# Fitting an antibody to an acidic patch on a carrier domain

How does a binder cover a hydrophobic patch that is surrounded by negative charge? That was the problem posed by a carrier domain-containing protein from a Bacteroidota bacterium. Its helices presented leucine, valine, alanine and methionine side chains among many carboxylates, which are costly to pull out of water unless they receive polar partners in return.

The target sequence, possibly a single domain of the protein: MKAVDPVEFINHIRELLELEDSVEINLDSKHSDIEEWDSLVVLSFMAMVKEEYGVEIGGEDVRKATTLRHFYELISHKPLVNIEKK

The starting binder, an antibody Fv: VH: EVQLVESGGGLVQPGGSLRLSCAASGFIFRIRRLHWVRQAPGKGLEWVAGIRLFRGKTYYADSVKGRFTISADTSKNTAYLQMNSLRAEDTAVYYCARDTFPHRFVFDYWGQGTLVTVSS VL: DIQMTQSPSSLSASVGDRVTITCRASQDIGYYVAWYQQKPGKAPKLLISWKGRLESGVPSRFSGSGSGTDFTLTISSLQPEDFATYYCQQYVNPPATFGQGTKVEIK

Computed backbone of the complex, before any changes:
């Protein structure tokens, strides 16, 4: 298991989505409730996870997850992969 | 291989216009942010404009706001900088740059640059 | 706008020397500093970003430290290929702003 800081994880998502400060998200947030969460955002999220955490997640992982906590836990337990390009 | 190739630079008189292009390859274009960063001869770096390609959010430096427009054609993997009302102080090499995930405004890949000269 | 002030503006050093370049932000920027290397006639190359993270392919002799307002780029043992101009840059808020550059010359 790798140490993933949950506060930094949420902040990375906020930065990826460029959310206004007034928009609240946390680990209990459902990605389906995030208006900006569409197929392009999913691709961006998968790329960010690989670049930042060295973990590959796929469409099946995304379909199974309902909350940001599920992604956080998935990333914390998945084996690292080689990051070839940035 | 990530590549960014700028074109469209040249000599133009004050008050004139130019359009710069940045052709991108080697990455999924529409999920990234692209930027223009300029460098006047013998001077440092100045960020000019940026675009978030998904949903088209744009950013401008105060020095160019109202005169420059950044845009993109995702079908061509190309970003553009339309420069109007050009001034001598706009003379610079203009670089196209990609920013990183998750942090915006950190530029991990750069083109070779295209020179814009504004003089009478 | 956040101003980034580099010191020194230029320096001369020998191969094998430890080189230190500093950068000061006009306000607290946390860890949101990046460092670039630029050789004559070439585009800048990203070396270091958030919390001193070294970019892929950048030699381990490069390191970044600091937080808040004071930041340092260190080259532990200067090599001939390190002759370049170095820029710091904040990215906490737009507009992204760069220091004025530090030219490193080999004696």

Numbering is sequential along each chain and follows no antibody scheme. Binder residues are marked heavy-chain or light-chain, and all other numbered residues belong to the target. A script chose the edits, and each variant was compared with its parent, the best design up to that point. All structures and outcomes came from computation, not from experiment.

## Heavy-chain P102S with light-chain V92R and N93R

In this variant, the binder's predicted hold on the target was far stronger. Heavy-chain Pro102, in CDR-H3, had rested against His12, Met48 and Glu52. Serine stayed against His12 and added a hydrogen bond to Glu52, which proline cannot donate. Nearby, heavy-chain Arg104 gained a salt bridge and a backbone hydrogen bond to Glu15.

In CDR-L3, light-chain Arg92 found no steady partner and light-chain Arg93 only grazed the target's Asp21, though their charge may have suited the acidic surface. No single edit could be credited, and all three were carried forward.

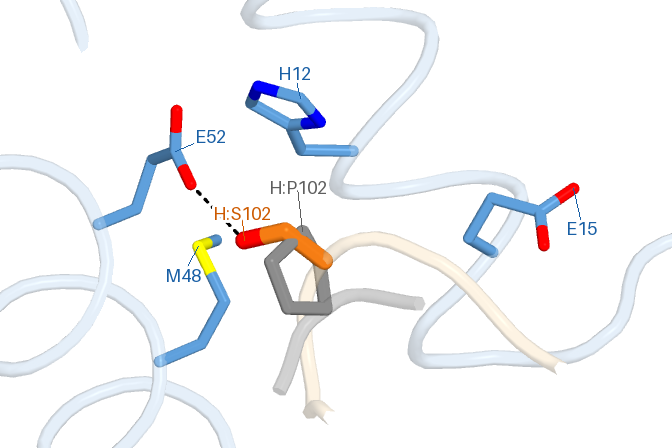
Heavy-chain P102S beside target His12, Glu15, Met48 and Glu52, with the old side chain gray, the new one orange and target residues blue. These views use one predicted model apiece and draw its polar contacts as dashes; a bond that most other predictions lack is treated as absent in the text.

## Heavy-chain H103V

Here H103V sharply lowered predicted binding. The CDR-H3 histidine had only brushed His12 and Glu15, whereas valine packed against Glu15, and light-chain Lys51 lost its salt bridge to Glu8. A branched, nonpolar side chain may have been a poor neighbor for a carboxylate, or may have strained the loop. The parent was kept.

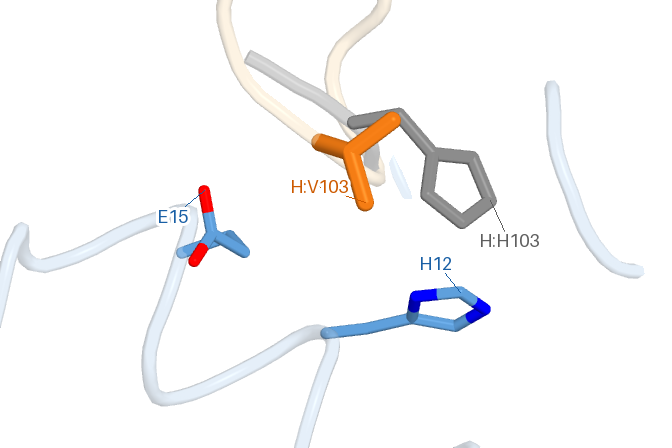
Heavy-chain H103V with target His12 and Glu15.

## Heavy-chain F101W with light-chain S56Q and R93A

Predicted affinity for this trio showed a steep decline from the parent. Heavy-chain Phe101 had lain against Leu16, Ala47, Met48 and Glu51. Tryptophan kept those contacts and reached Ser44, but lost the backbone hydrogen bond to Glu51. The light-chain edits removed faint contacts with Lys85 and Asp21. The larger ring may have been too bulky, although its effect was not isolated. None of the edits was kept.

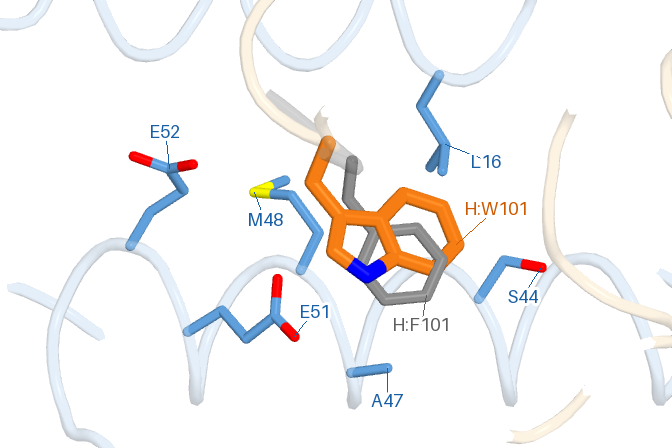
Heavy-chain F101W among target Leu16, Ser44, Ala47, Met48, Glu51 and Glu52.

## Heavy-chain S102Y, R104E and Y109V

The computed result for these CDR-H3 edits was much weaker binding, and they were dropped. The variant could not be placed reliably on the target, so only the old contacts offered clues. Heavy-chain Ser102 had hydrogen-bonded to Glu52, heavy-chain Arg104 had paired with Glu15 and leaned on Glu18, and heavy-chain Tyr109 had held Lys86. Putting a negative charge beside those glutamates plausibly turned attraction into repulsion.

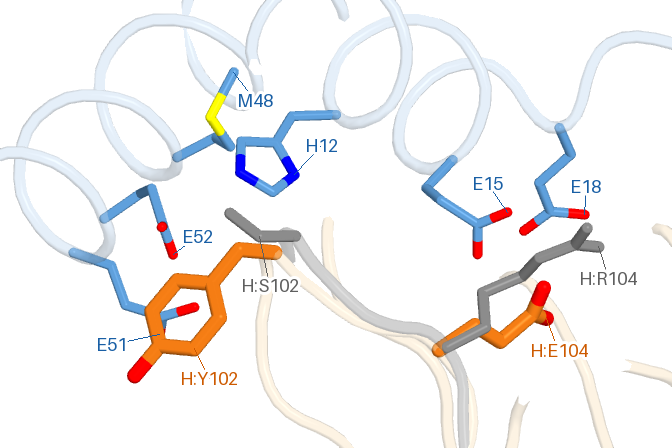
Heavy-chain S102Y and R104E laid onto the parent's pose, with target His12, Glu15, Glu18, Met48, Glu51 and Glu52.

## Heavy-chain R33N, K57S and R104Q

With these edits, the complex was predicted to form far less readily, and the parent stayed. Again no dependable pose emerged. Each heavy-chain CDR gave up a positive residue near Glu18: the CDR-H1 arginine had formed a salt bridge with it, the CDR-H2 lysine had grazed it, and the CDR-H3 arginine had packed on it while pairing with Glu15. Neutral replacements probably left this acidic stretch with too little countercharge.

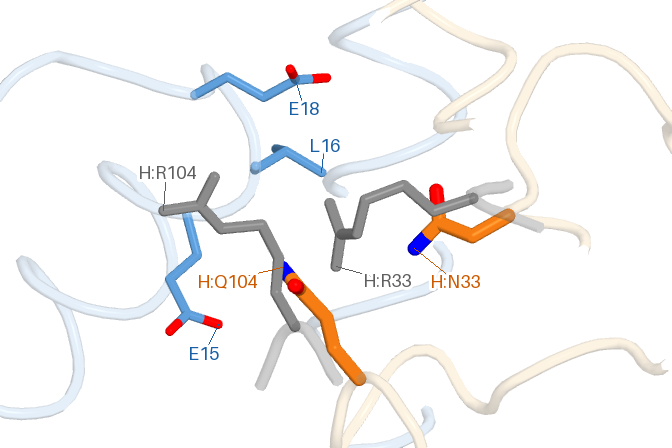
Heavy-chain R104Q and R33N with target Glu15, Leu16 and Glu18.

## Heavy-chain R52N

In the R52N variant, the binder's modelled hold was stronger. This CDR-H2 position exchanged a salt bridge with Glu18 for a hydrogen bond while still packing against it. Heavy-chain Phe54 gained contact with Leu16 and Ser44, and heavy-chain Arg55 moved its hydrogen bond from the backbone of Glu36 to that of Leu17.

The gain came even though heavy-chain Arg32 and heavy-chain Arg33 lost their salt bridges. Perhaps a shorter side chain let the loop settle more comfortably. This variant became the parent.

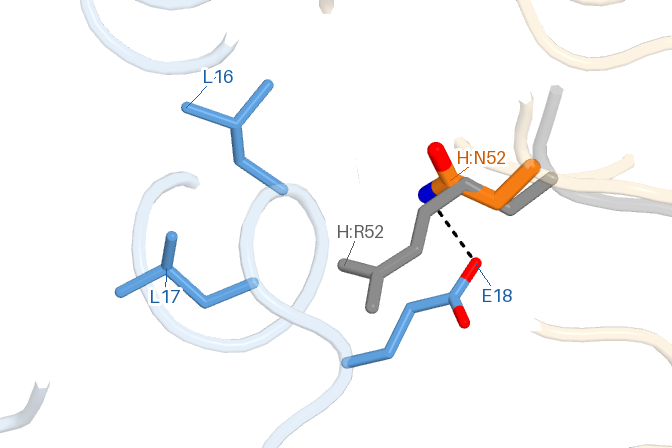
Heavy-chain R52N beside target Leu16, Leu17 and Glu18.

## Heavy-chain S102D

Here S102D greatly lowered computed binding and was discarded. In the parent, the serine made hydrogen bonds to Glu51 and Glu52, and its backbone bonded to His12 and Glu51. Aspartate still packed against His12 and Glu52, but lost those bonds and put its negative charge close to Glu52. Replacing a hydrogen-bond donor with a like charge probably explained the loss, which restored salt bridges in CDR-H1 did not offset.

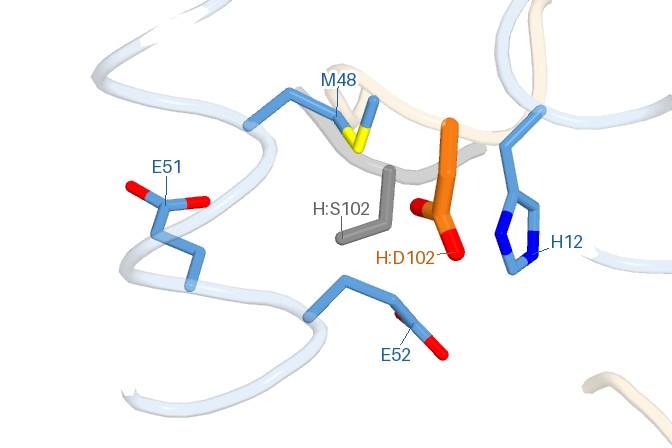
Heavy-chain S102D with target His12, Met48, Glu51 and Glu52.

## Heavy-chain R32Y with light-chain G30S and R53K

Expected affinity for this combination declined from the parent, which was retained. Light-chain Arg53, in CDR-L2, had formed a salt bridge with Glu52 that lysine did not reproduce, perhaps for lack of arginine's reach and broad hydrogen-bonding tip. The heavy-chain edit removed slight contacts with Glu51 and Lys86, and light-chain position 30 had no steady contact either way. The lost bridge was a likely contributor, but was not tested alone.

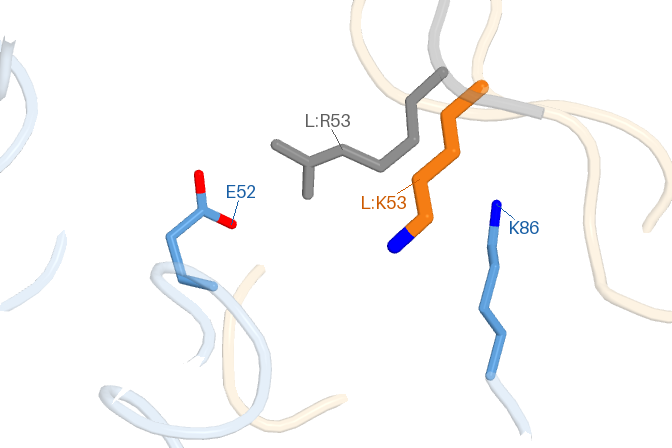
Light-chain R53K with target Glu52 and Lys86.

## Heavy-chain R98W and H103M with light-chain R93K

Computation gave weaker binding for these edits, and they were left behind. Heavy-chain Arg98 had skimmed Lys86, heavy-chain His103 had packed on His12, and light-chain Arg93 had formed a salt bridge with Asp21 in this parent. None of their replacements held a steady contact. Once more lysine preserved a charge without preserving its pairing, though any of the edits could have contributed.

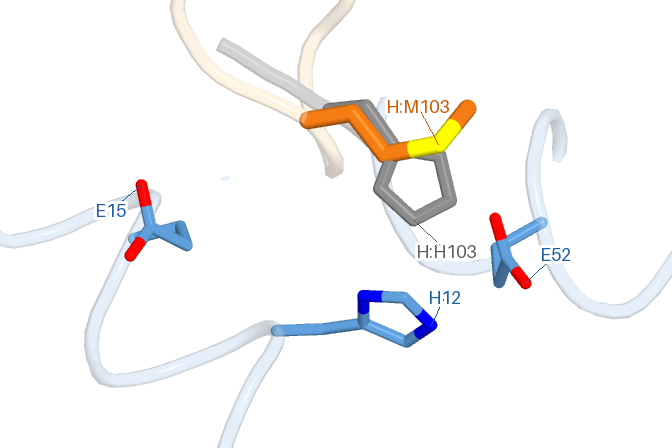
Heavy-chain H103M near target His12, Glu15 and Glu52.

## Heavy-chain N52V

After N52V, the complex was predicted to form about as readily. Valine lost the hydrogen bond to Glu18 and scarcely reached that residue, and heavy-chain Arg104 stopped packing on it. This suggested that the earlier gain at this position owed more to removing arginine than to asparagine's hydrogen bond. The parent kept its asparagine.

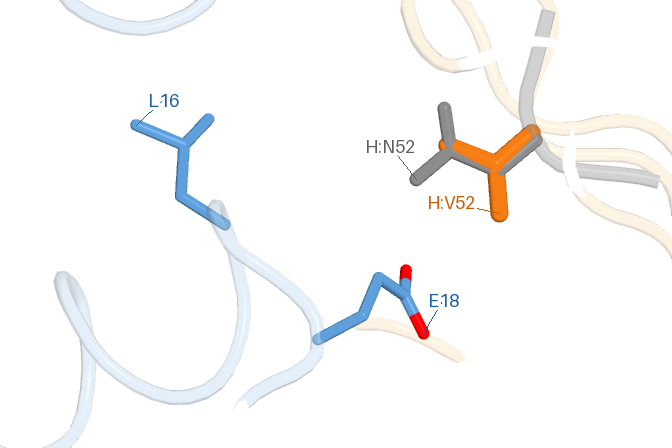
Heavy-chain N52V beside target Leu16 and Glu18.

## Heavy-chain F101V

In the F101V variant, the predicted hold was essentially unchanged. Valine preserved the packing on Ala47, Met48 and Glu51, as well as the backbone hydrogen bond to Glu51. An aromatic ring therefore seemed unnecessary on this hydrophobic patch. The edit was not adopted.

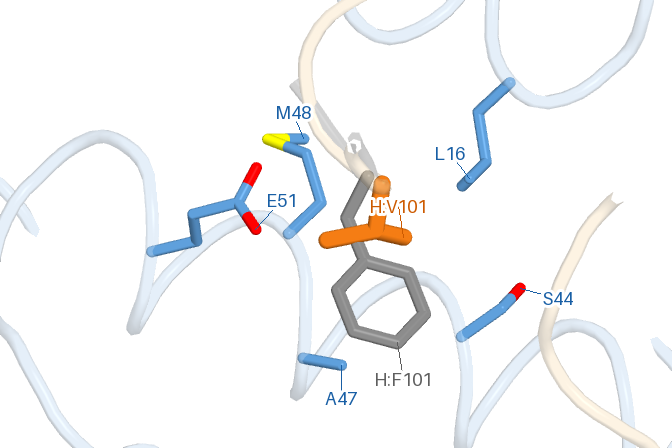
Heavy-chain F101V among target Leu16, Ser44, Ala47, Met48 and Glu51.

## Heavy-chain R33L, K57N and S102N

Here the edits lowered predicted binding drastically and left no trustworthy pose. Heavy-chain Arg33 had lightly touched Glu15, Leu16 and Glu18, heavy-chain Lys57 had bonded to the backbone of Glu18, and heavy-chain Ser102 had linked His12, Glu51 and Glu52. Lost positive charge, a larger residue in the serine's place, or both could have been responsible. The parent stood.

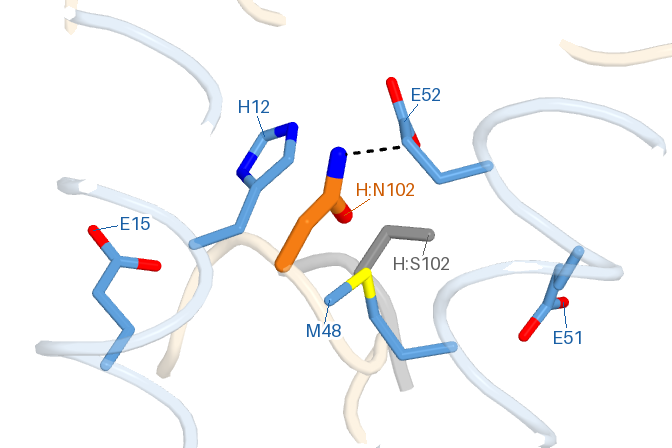
Heavy-chain S102N with target His12, Glu15, Met48, Glu51 and Glu52.

## Light-chain Y32H

Modelled affinity for Y32H showed no real departure from the parent. The CDR-L1 tyrosine had made only glancing contact with Asn11 and Glu15, and histidine made none that lasted. There was apparently little to lose at this edge of the interface, and the tyrosine stayed.

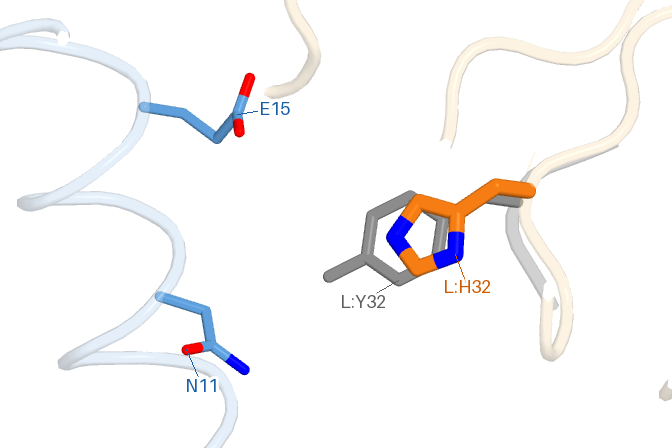
Light-chain Y32H near target Asn11 and Glu15.

## Heavy-chain T100P, F101L and H103G

Computed binding was about the same after these CDR-H3 edits, so they were not kept. Leucine packed on Leu16, Ala47 and Met48, and its backbone bonded to that of Leu16, where phenylalanine's had bonded to Glu51. Proline grazed Glu51 much as threonine had, while glycine gave up histidine's packing on His12. Heavy-chain Ser102 lost its bonds to Glu51 as heavy-chain Arg32 gained a salt bridge there. Gains and losses may have cancelled, and the histidine was evidently replaceable in this setting.

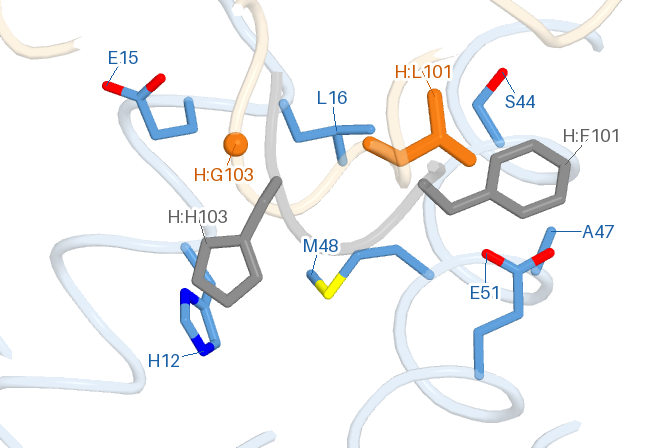
Heavy-chain F101L and H103G with target His12, Glu15, Leu16, Ser44, Ala47, Met48 and Glu51.

## Heavy-chain F54I and R104I with light-chain Y32S

With these edits, the complex was expected to form less readily, and the parent remained. Heavy-chain Ile54 kept phenylalanine's contacts with Leu40 and Val41 but not Leu16 or Ser44. Heavy-chain Ile104 retained the backbone bond to Glu15 and the packing on Glu18, yet could not form arginine's salt bridge. The light-chain serine had no steady contact. Covering Glu18 with a nonpolar group was one plausible cost.

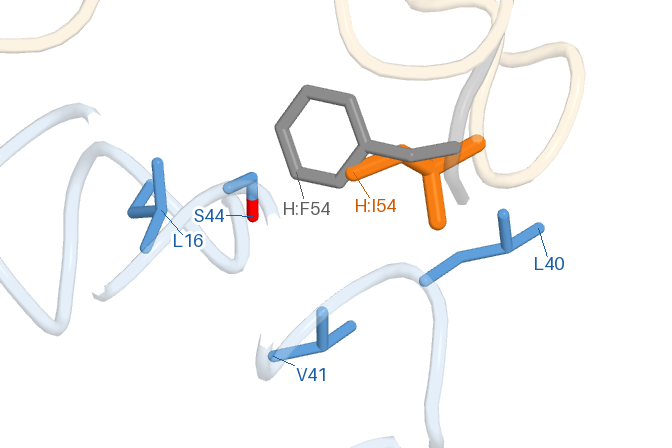
Heavy-chain F54I with target Leu16, Leu40, Val41 and Ser44.

## Heavy-chain R32M, N52P and S102T

In this variant, the predicted hold was far weaker. Threonine kept serine's hydrogen bonds to Glu51 but lost those to His12 and Glu52. Proline gave up the bond to Glu18, and methionine lost arginine's faint contacts with Glu51 and Lys86. Because valine had shed the same Glu18 bond harmlessly, proline's backbone constraint or threonine's extra methyl seemed likelier causes than that bond. All three edits were dropped.

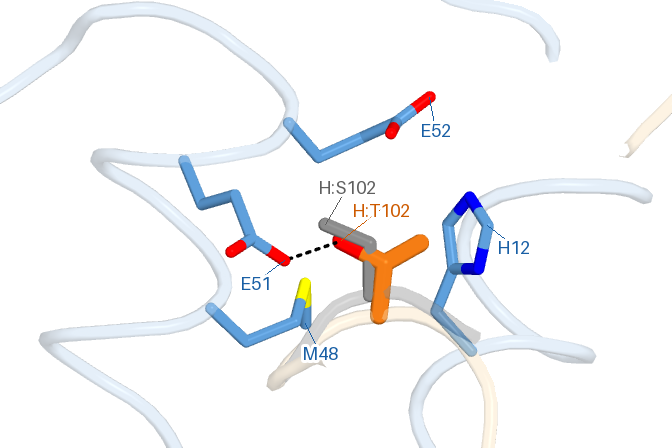
Heavy-chain S102T beside target His12, Met48, Glu51 and Glu52.

## Heavy-chain F54L and F101L with light-chain E55A

Here the edits raised predicted binding and were carried forward. Heavy-chain Leu101 packed on Leu16, Ala47 and Met48 while keeping the backbone hydrogen bond to Glu51. Heavy-chain Leu54 held Leu40 and Val41 but released Leu16 and Ser44. Salt bridges returned between heavy-chain Arg32 and Glu51, and between heavy-chain Arg33 and Glu18.

Light-chain E55A, in CDR-L2, sacrificed a salt bridge to Lys85 but also removed a negative charge facing an acidic target. Either better fit or better charge balance could have helped.

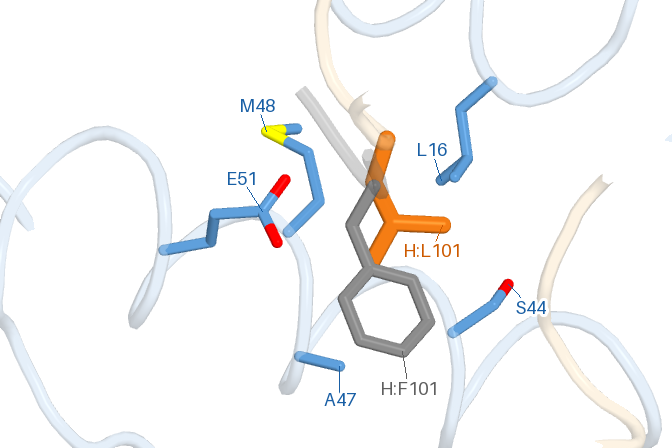
Heavy-chain F101L among target Leu16, Ser44, Ala47, Met48 and Glu51.

## The resulting design

That last variant was the best overall, with far stronger predicted binding than the start and a confidently modelled interface. It combined heavy-chain R52N, F54L, F101L and P102S with light-chain E55A, V92R and N93R.

Its sequence: VH: EVQLVESGGGLVQPGGSLRLSCAASGFIFRIRRLHWVRQAPGKGLEWVAGINLLRGKTYYADSVKGRFTISADTSKNTAYLQMNSLRAEDTAVYYCARDTLSHRFVFDYWGQGTLVTVSS VL: DIQMTQSPSSLSASVGDRVTITCRASQDIGYYVAWYQQKPGKAPKLLISWKGRLASGVPSRFSGSGSGTDFTLTISSLQPEDFATYYCQQYRRPPATFGQGTKVEIK

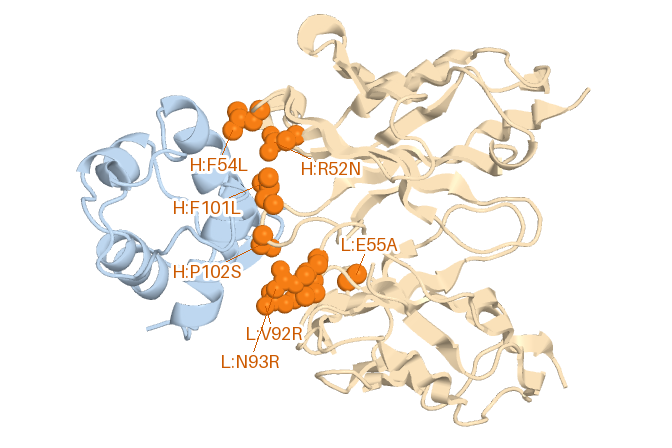
The whole final complex, with the target pale blue, the binder pale orange and side chains that differ from the start as orange spheres.

## What this target wants from a binder

The predictions favored moderately sized hydrophobic side chains on the nonpolar patch: heavy-chain position 101 against Leu16, Ala47 and Met48, and heavy-chain position 54 against Leu40 and Val41. Leucine served at both, while CDR-H1 isoleucines covered Leu43. At heavy-chain position 102 they favored serine, a small hydrogen-bond donor for Glu52. Every variant that replaced it fared far worse, although only aspartate was tested alone. At heavy-chain position 52, asparagine did better than arginine, and valine did about as well as asparagine.

Around that core, the favored design met acids with positive charge. Heavy-chain Arg104 paired with Glu15 and Glu18, heavy-chain Arg33 with Glu18, heavy-chain Arg32 and heavy-chain Arg98 with Glu51, and heavy-chain Arg55 with Asp38. Light-chain Lys51, Arg53 and Arg93 met target Glu8, Glu52 and Asp21, respectively.

The clearest things to avoid were aspartate at heavy-chain position 102 and valine at heavy-chain position 103. With less certainty, because the edits came in groups, the predictions also argued against tryptophan at heavy-chain position 101, swapping salt-bridging arginines for lysine, and stripping several positive charges at once from around Glu15 and Glu18.